User: The target is chemotaxis protein methyltransferase: MRRLPEGGGARGRGMADETGLKFTRNDFKRVREMIYQRVGISLSDSKTHMAYARLAKRVRSRGLRSFADYLDLLQHSEESEEWQGFINALTTNLTSFFRESHHFDILREHARRQRRPGETFRVWSSASSTGEEPYSIAITLLELWREAGAGSFQLLASDIDTNVLQQAARGVYARERAEKVSADLLRRYFDKGVGGNEGMIRLKRQVRDAVSFFQFNLVAPTWPDIGRFDAIFCRNVMIYFDKSTQAAILERMAACLRPDGLLMLGHSENIVHLTDAFIGCGRTTYRLAHPDRGEGGG

The starting minibinder is: MKSSYESLEEYEEENREDLARRLRQILRIFESSSGNKSEESIEFYLEQIINIVEAFEENLREALPFERRSRRR

Predicted structure:
């Protein structure tokens, strides 16, 4: 039985790829199964090229001759460092600027309605990771209030990983991470790297100054008082917790919302069966079921 | 790492300002919370400050470890 040939139309410019490392349909199926079993992430077929490009580097760095050998090494090894490399290679693009873009449209409208002289609009990005979400929030609010005059907002961004917070606060990204950001927003809110920084972009100081990064453990037994919010983003993190933990976090978030506040969750996160504190507004956006305090309540 | 920076001096000044900015932001959160004078609340904000400083210090060590080994003695 012969192996099926790998289809490839590459001509001329294959000078960096000496080996022609093959990535079969079965290899991608294994990759998809392994990442799902390990961290619950589902790769679509459209990610096949990305998986090949990202993992080929790891296969070569390990001195292996096939993806099958690399995947076998992972499955028969308790080496946590290479498992983390595998996960990171496949998950880097899952966080992006304006991920689930409808939430930023909802946020813009919510902030527009809530604009009041002398009051600060407060937002909490509670699983901020490498910072794309809080910077997308900041850009949304800066755009709104650029046209309407100066508004006042405070944006808190938190994660449990202090190293990722330091990286996010610097606001530097490979330009590929912002492929979906419009040319207008890139020009307005980002600096382009030059010389040794070719291929990099950085949030302008105005945007970086708008975000307060701090460490916060959502599953801590008690939460310190960080005030009340007009919007909380808790996207793509709840799926890692059991139901009782999710319910506890949701009850505490309800206590941190102003009466007209909104909670935004990731598209795979459904809380209707976990708590009665929230009512769905559609598109994974929720409001308080029992807003006991008026806007003047302090 | 810096886009539009014209010099190493400008880059280093931006990094020092980034540290100061993060510390000011923590203090601002502390000031905006109500009823926050409990021992637990104070410990939370102190830990934020320590985490920021340790992350910044670690970046300095990674930049300088070879030079420190070969210095004066």
């Amino acid at each position: 039985m012969r192996r099926l040939p790998e289809g490839g139309g590459a001509r001329g410019r294959g000078m960096a790829d000496e080996t022609g490392l093959k990535f079969t349909r079965n290899d991608f199926k294994r990759v998809r199964e392994m990442i799902y079993q390990r961290v619950g992430i589902s790769l679509s077929d459209s990610k096949t090229h990305m998986a090949y490009a990202r993992l080929a580097k790891r296969v070569r760095s390990r001195g292996l001759r096939s993806f099958a050998d690399y995947l076998d090494l992972l499955q028969h090894s308790e080496e946590s460092e290479e498992w983390q490399g595998f996960i990171n290679a496949l998950t880097t693009n899952l966080t992006s600027f304006f991920r689930e873009s409808h939430h930023f449209d909802i946020l813009r409208e919510h902030a527009r309605r809530q604009r009041r002289p002398g009051e600060t609009f407060r937002v909490w990005s509670s699983a901020s990771s490498t910072g794309e979400e809080p910077y997308s929030i900041a850009i949304t609010l800066l755009e709104l209030w650029r046209e309407a005059g100066a508004g006042s907002f405070q944006l808190l961004a938190s994660d449990i990983d202090t190293n990722v917070l330091q990286q996010a606060a610097r606001g530097v990204y490979a330009r590929e991470r912002a492929e979906k950001v419009s040319a207008d927003l890139l020009r307005r809110y980002f600096d382009k790297g030059v010389g040794g920084n070719e291929g990099m972009i950085r949030l302008k100081r105005q945007v970086r100054d708008a975000v307060s990064f701090f460490q916060f453990n959502l599953v801590a037994p008690t939460w310190p008082d960080i005030g009340r919010f007009d919007a909380i983003f808790c996207r793509n993190v709840m799926i890692y917790f059991d139901k009782s933990t999710q319910a506890a976090i949701l009850e505490r978030m309800a206590a941190c919302l102003r009466p007209d506040g909104l909670l935004m969750l990731g598209h795979s996160e459904n809380i209707v069966h976990l708590t009665d504190a929230f009512i769905g507004c559609g598109r994974t956006t929720y409001r308080l079921a029992h807003p006991d305090r008026g806007e003047g309540g302090g | 790492m810096k886009s539009s920076y014209e010099s190493l001096e400008e880059y280093e000044e931006e990094n020092r300002e980034d540290l100061a900015r993060r510390l000011r932001q923590i203090l601002r959160i502390f000031e905006s919370s109500s009823g926050n004078k409990s021992e637990e609340s104070i410990e939370f904000y102190l830990e934020q400050i320590i985490n920021i400083v340790e992350a910044f210090e670690e970046n300095l060590r990674e930049a300088l470890p070879f030079e420190r080994r070969s210095r004066r003695r």

Reply: All structures and outcomes here are computed predictions, with no measured affinities behind them.

User: What does S3A do in the first round?

Reply: Binder S3 is a loop residue with unknown contacts, since the starting design has no reliable pose. The ranking is essentially unchanged and the pose stays uncertain, so the start remains the reference, the design each mutation builds on.

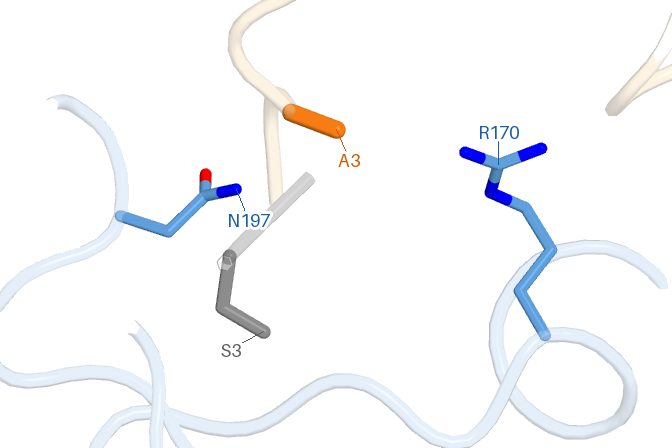
S3A near target R170 and N197, with the old side chain gray, the new one orange and target residues blue. Dashes in these pictures mark polar contacts in a single prediction; the text counts only contacts that most of the models share.

User: And R22H?

Reply: R22 lies in the binder's first helix, also without known partners. The variant underperforms in silico, and there is no dependable pose to explain why.

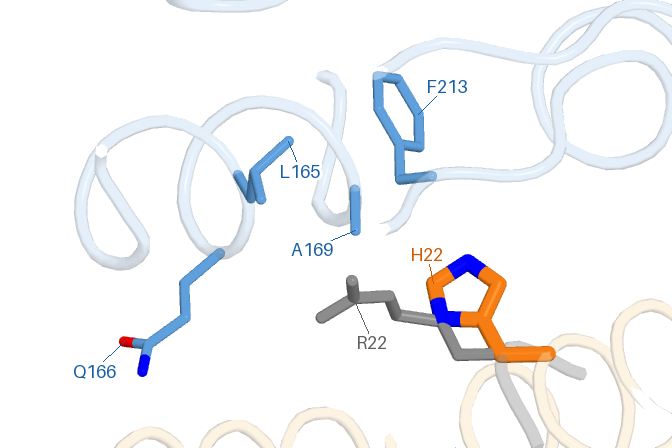
R22H with target L165, Q166, A169 and F213.

User: What about F44N?

Reply: This removes an aromatic ring from the still unplaced binder's second helix. It ranks worse and is dropped, again with no contacts to interpret.

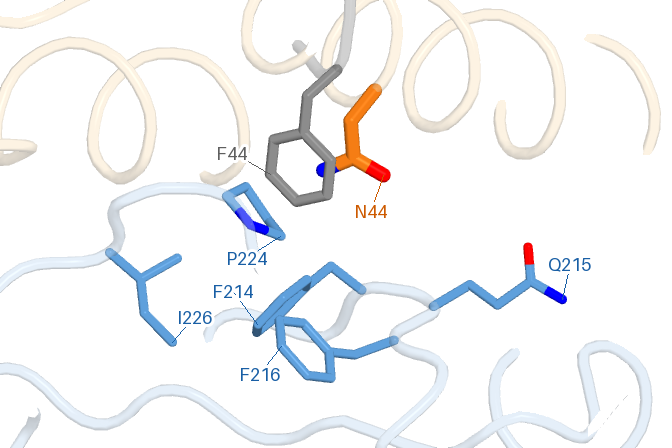
F44N with target F214, F216, P224 and I226.

User: What about N51L with A55F?

Reply: Both sit in the second helix, with no established contacts. The pair outperforms the start in silico and becomes the reference. A credible pose emerges, with L51 against target T162 and F55 against target Q166 and A169. Added hydrophobic surface probably anchors the helix, though neither mutation can be credited alone.

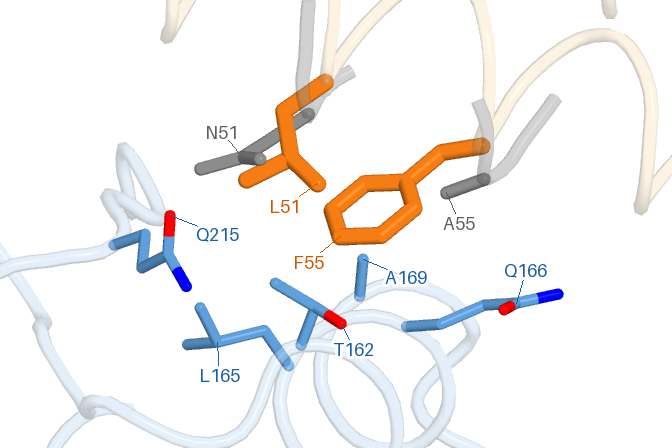
N51L and A55F with target T162, Q166 and A169.

User: How does G35F fare?

Reply: G35, in a binder loop, has no consistent partner. The mutation ranks worse, and the pose becomes uncertain. The loop may need glycine's flexibility or lack room for a ring.

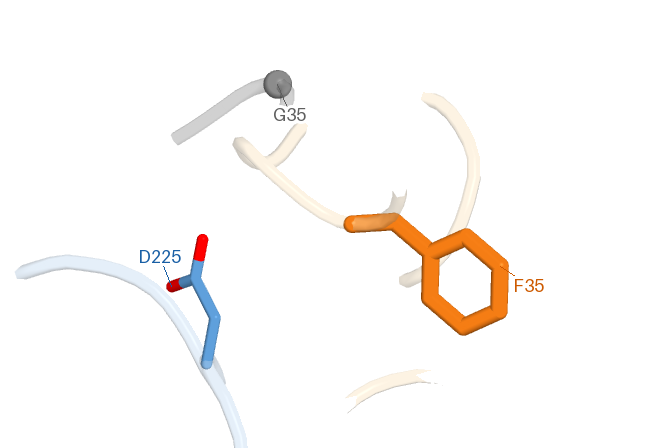
G35F overlaid on the earlier pose, with target D225.

User: And R21N with Q48T?

Reply: Binder R21 forms a salt bridge with target D209 but lies near the target's positive R205. Binder Q48 touches target F214 and hydrogen-bonds to the Q215 backbone. Together the mutations underperform in silico, leaving no reliable pose. Threonine may be too short for that backbone bond, but the two effects cannot be separated.

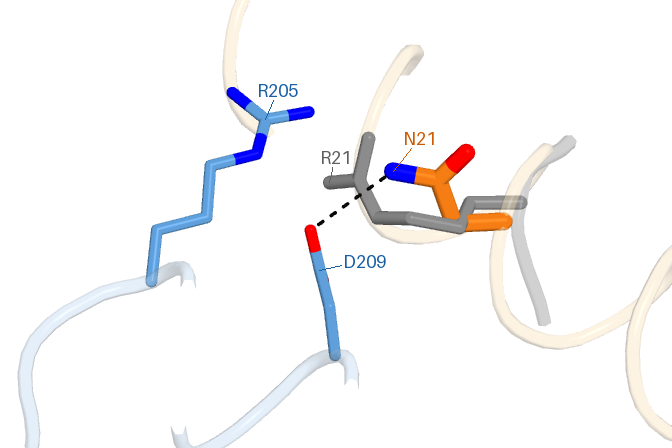
R21N with target R205 and D209.

User: What does S3Y do?

Reply: Binder S3 makes no lasting contact in the reference. Tyrosine ranks better and is carried forward. It nestles against target V172, D191, G193, N197 and R202, and its backbone hydrogen-bonds to those of K192 and V194. Elsewhere, binder N59 gains a hydrogen bond to target R170, while binder M1 loses some packing. The large ring plausibly holds the loop alongside the target strand.

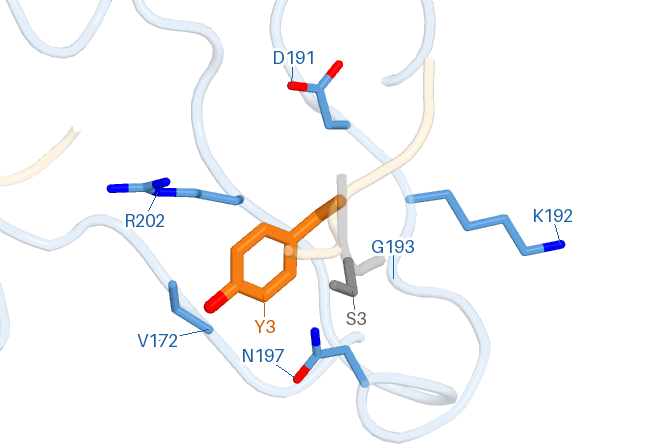
S3Y with target V172, D191, K192, G193, N197 and R202.

User: What about R21S?

Reply: Binder R21 still pairs with target D209, now near the target's positive R208. This variant outperforms the reference in silico and replaces it. S21 hydrogen-bonds to D209, probably keeping a useful partner without the charge repulsion. Binder R22, N36 and F55 also gain contacts. Losing arginine is therefore unlikely to explain the R21N and Q48T result by itself.

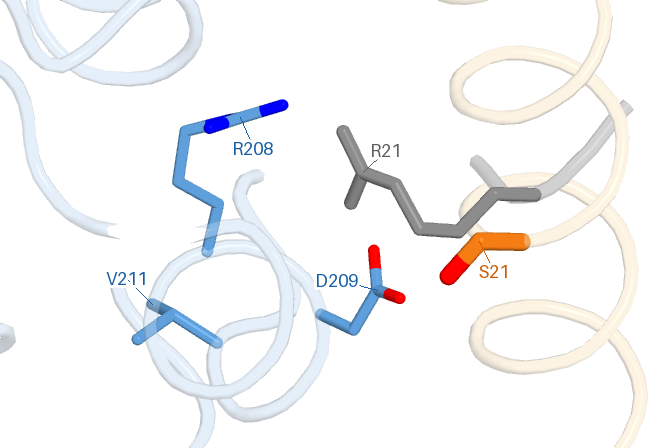
R21S with target R208, D209 and V211.

User: And K2E?

Reply: Binder loop residue K2 rests against target V194. Reversing its charge leaves the ranking about level, so K2 stays. E2 touches the same valine, suggesting that charge matters little here.

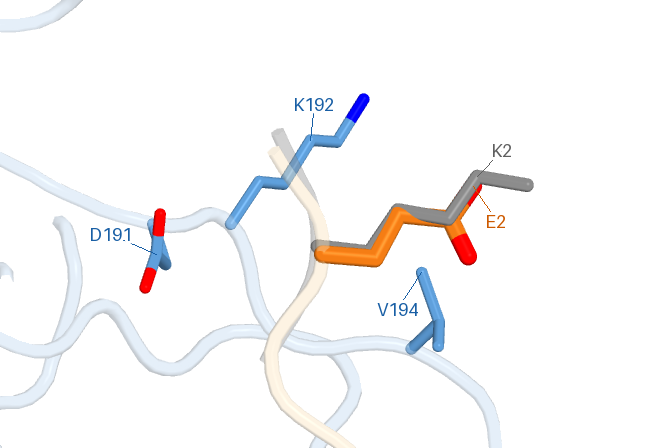
K2E with target D191, K192 and V194.

User: What happens with Y3F and F44I?

Reply: Binder Y3 occupies its site beside the target strand, while F44 covers target F214, F216, P224 and I226. The combination ranks worse. F3 still packs extensively but loses backbone hydrogen bonds to target V194 and N197, and I44 no longer reaches target F216 or I226. Either loss could be responsible.

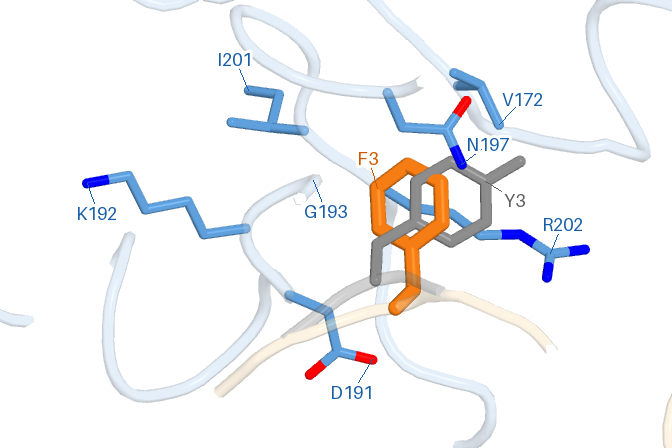
Y3F with target V172, D191, K192, N197, I201 and R202.

User: And G35A with F44E?

Reply: Binder G35 has no stable contact, whereas F44 sits on that hydrophobic patch. This pair underperforms in silico by a wide margin, and the binder can no longer be placed reliably. Burying a carboxylate among nonpolar residues is a likely cost, though the loop mutation may contribute.

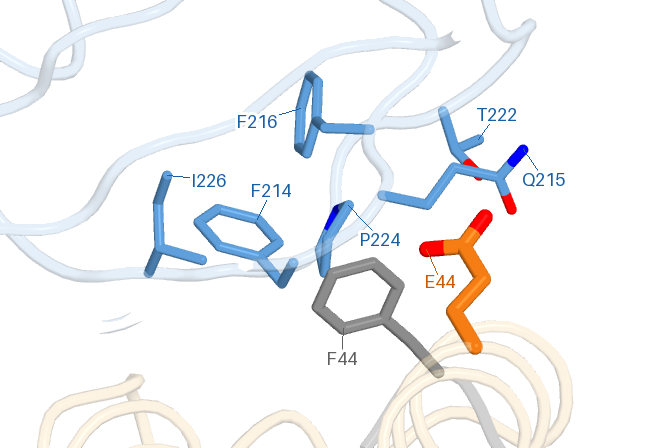
F44E with target F214, F216, P224 and I226.

User: How about S4K?

Reply: S4, in the binder's opening loop, only grazes target V194 and N197. Lysine ranks worse. It finds no regular partner, and binder F55 and N59 lose hydrogen bonds to target Q166. The local contacts do not explain that distant change.

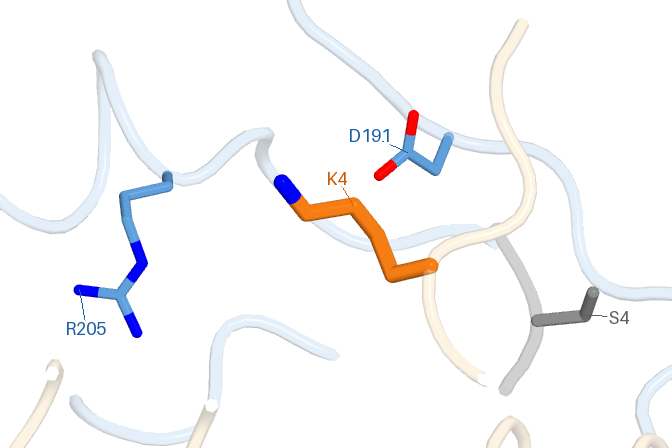
S4K with target D191 and R205.

User: What do R22Q and I29F do together?

Reply: In the binder's first helix, R22 touches target A169 and hydrogen-bonds to its backbone, while I29 contacts target L156. The pair ranks better and becomes the reference. Q22 bonds to the backbone of target V211 and F213, and F29 spreads across target R122, Q154, L155, L156, S212, F214 and F229. Binder F44 loses target I226, but binder D18, Q25 and L51 gain contacts. Broader packing and backbone bonding may both help, though this round isolates neither.

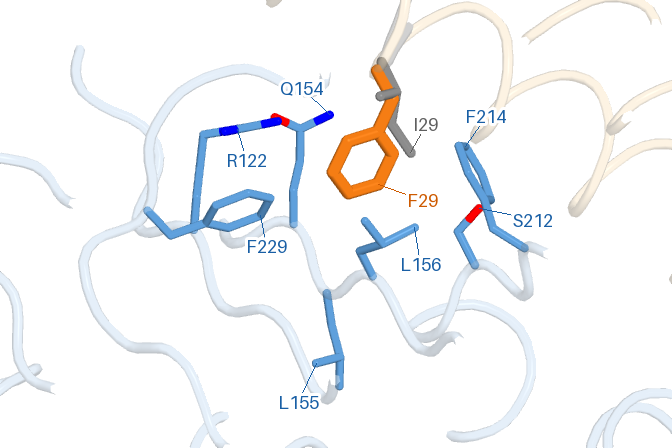
I29F with target R122, Q154, L156, F214 and F229.

User: And M1G with I26V?

Reply: Binder M1 touches target D191 and K204 and pairs with the K192 backbone. I26, in the first helix, meets target F214. The result is roughly a tie, so the reference stands. G1 keeps the backbone bond and V26 still reaches F214, which may be why smaller residues are tolerated.

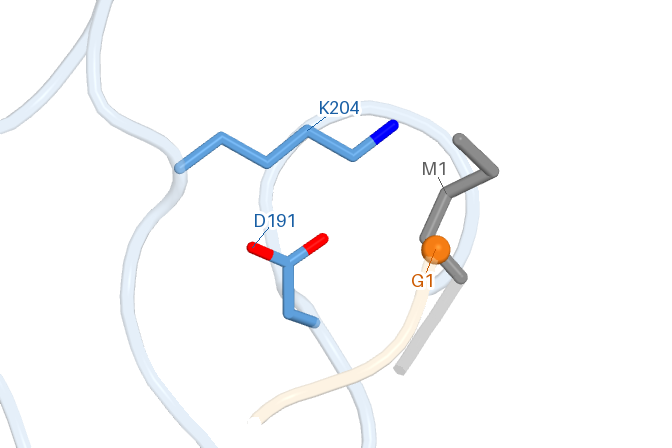
M1G with target D191 and K204.

User: What about Q22G with Q48R?

Reply: Both binder glutamines hydrogen-bond to target backbone, Q22 at V211 and F213, and Q48 at Q215. The variant ranks far worse and has no trustworthy pose. Glycine removes a bonding side chain and may loosen the helix, while arginine adds bulk and charge, so either could be at fault.

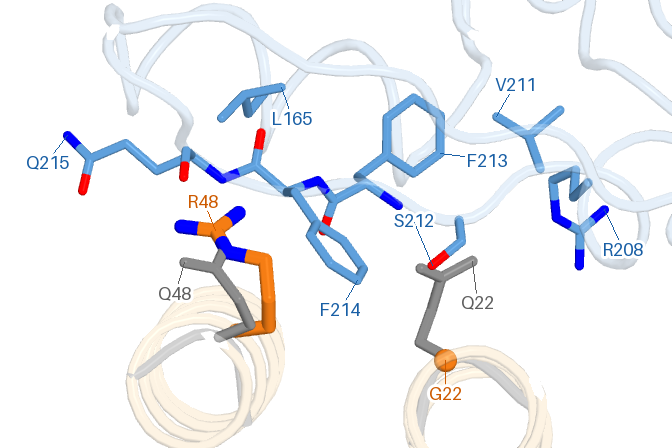
Q22G and Q48R overlaid on the earlier pose, with target V211, F213, F214 and Q215.

User: Which design comes out best overall?

Reply: The one carrying S3Y, R21S, R22Q, I29F, N51L and A55F. It far outperforms the start in silico and has a confidently predicted interface.

Its sequence is: MKYSYESLEEYEEENREDLASQLRQILRFFESSSGNKSEESIEFYLEQIILIVEFFEENLREALPFERRSRRR

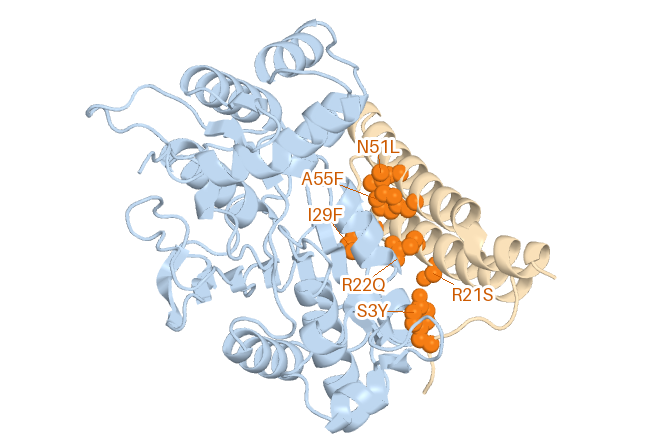
The final complex, with the target pale blue, the binder pale orange and side chains that differ from the start as orange spheres.

User: What does this target want from a binder?

Reply: The predictions favor aromatic side chains at binder positions 29 and 44, covering the surface around target F214, and hydrophobic ones at 51 and 55, against the target helix bearing T162 and Q166. They also favor tyrosine at position 3, where the binder's backbone pairs with target K192 and V194.

Around these anchors, the preferred design uses glutamines at 22, 25 and 48 to bond to target backbone, and a small polar residue at 21 facing target D209. Binder E14, E17 and D18 complement the target's R202, R205 and R208 cluster, and binder E62 pairs with target R170. Those acids and Q25 are never varied, and the choices at 22, 29, 48, 51 and 55 rest on paired mutations.

The predictions disfavor arginine at 21, lysine at 4 and a bulky ring at 35. Every variant that replaces F44 or either glutamine at 22 and 48 also ranks worse, though mostly alongside another mutation.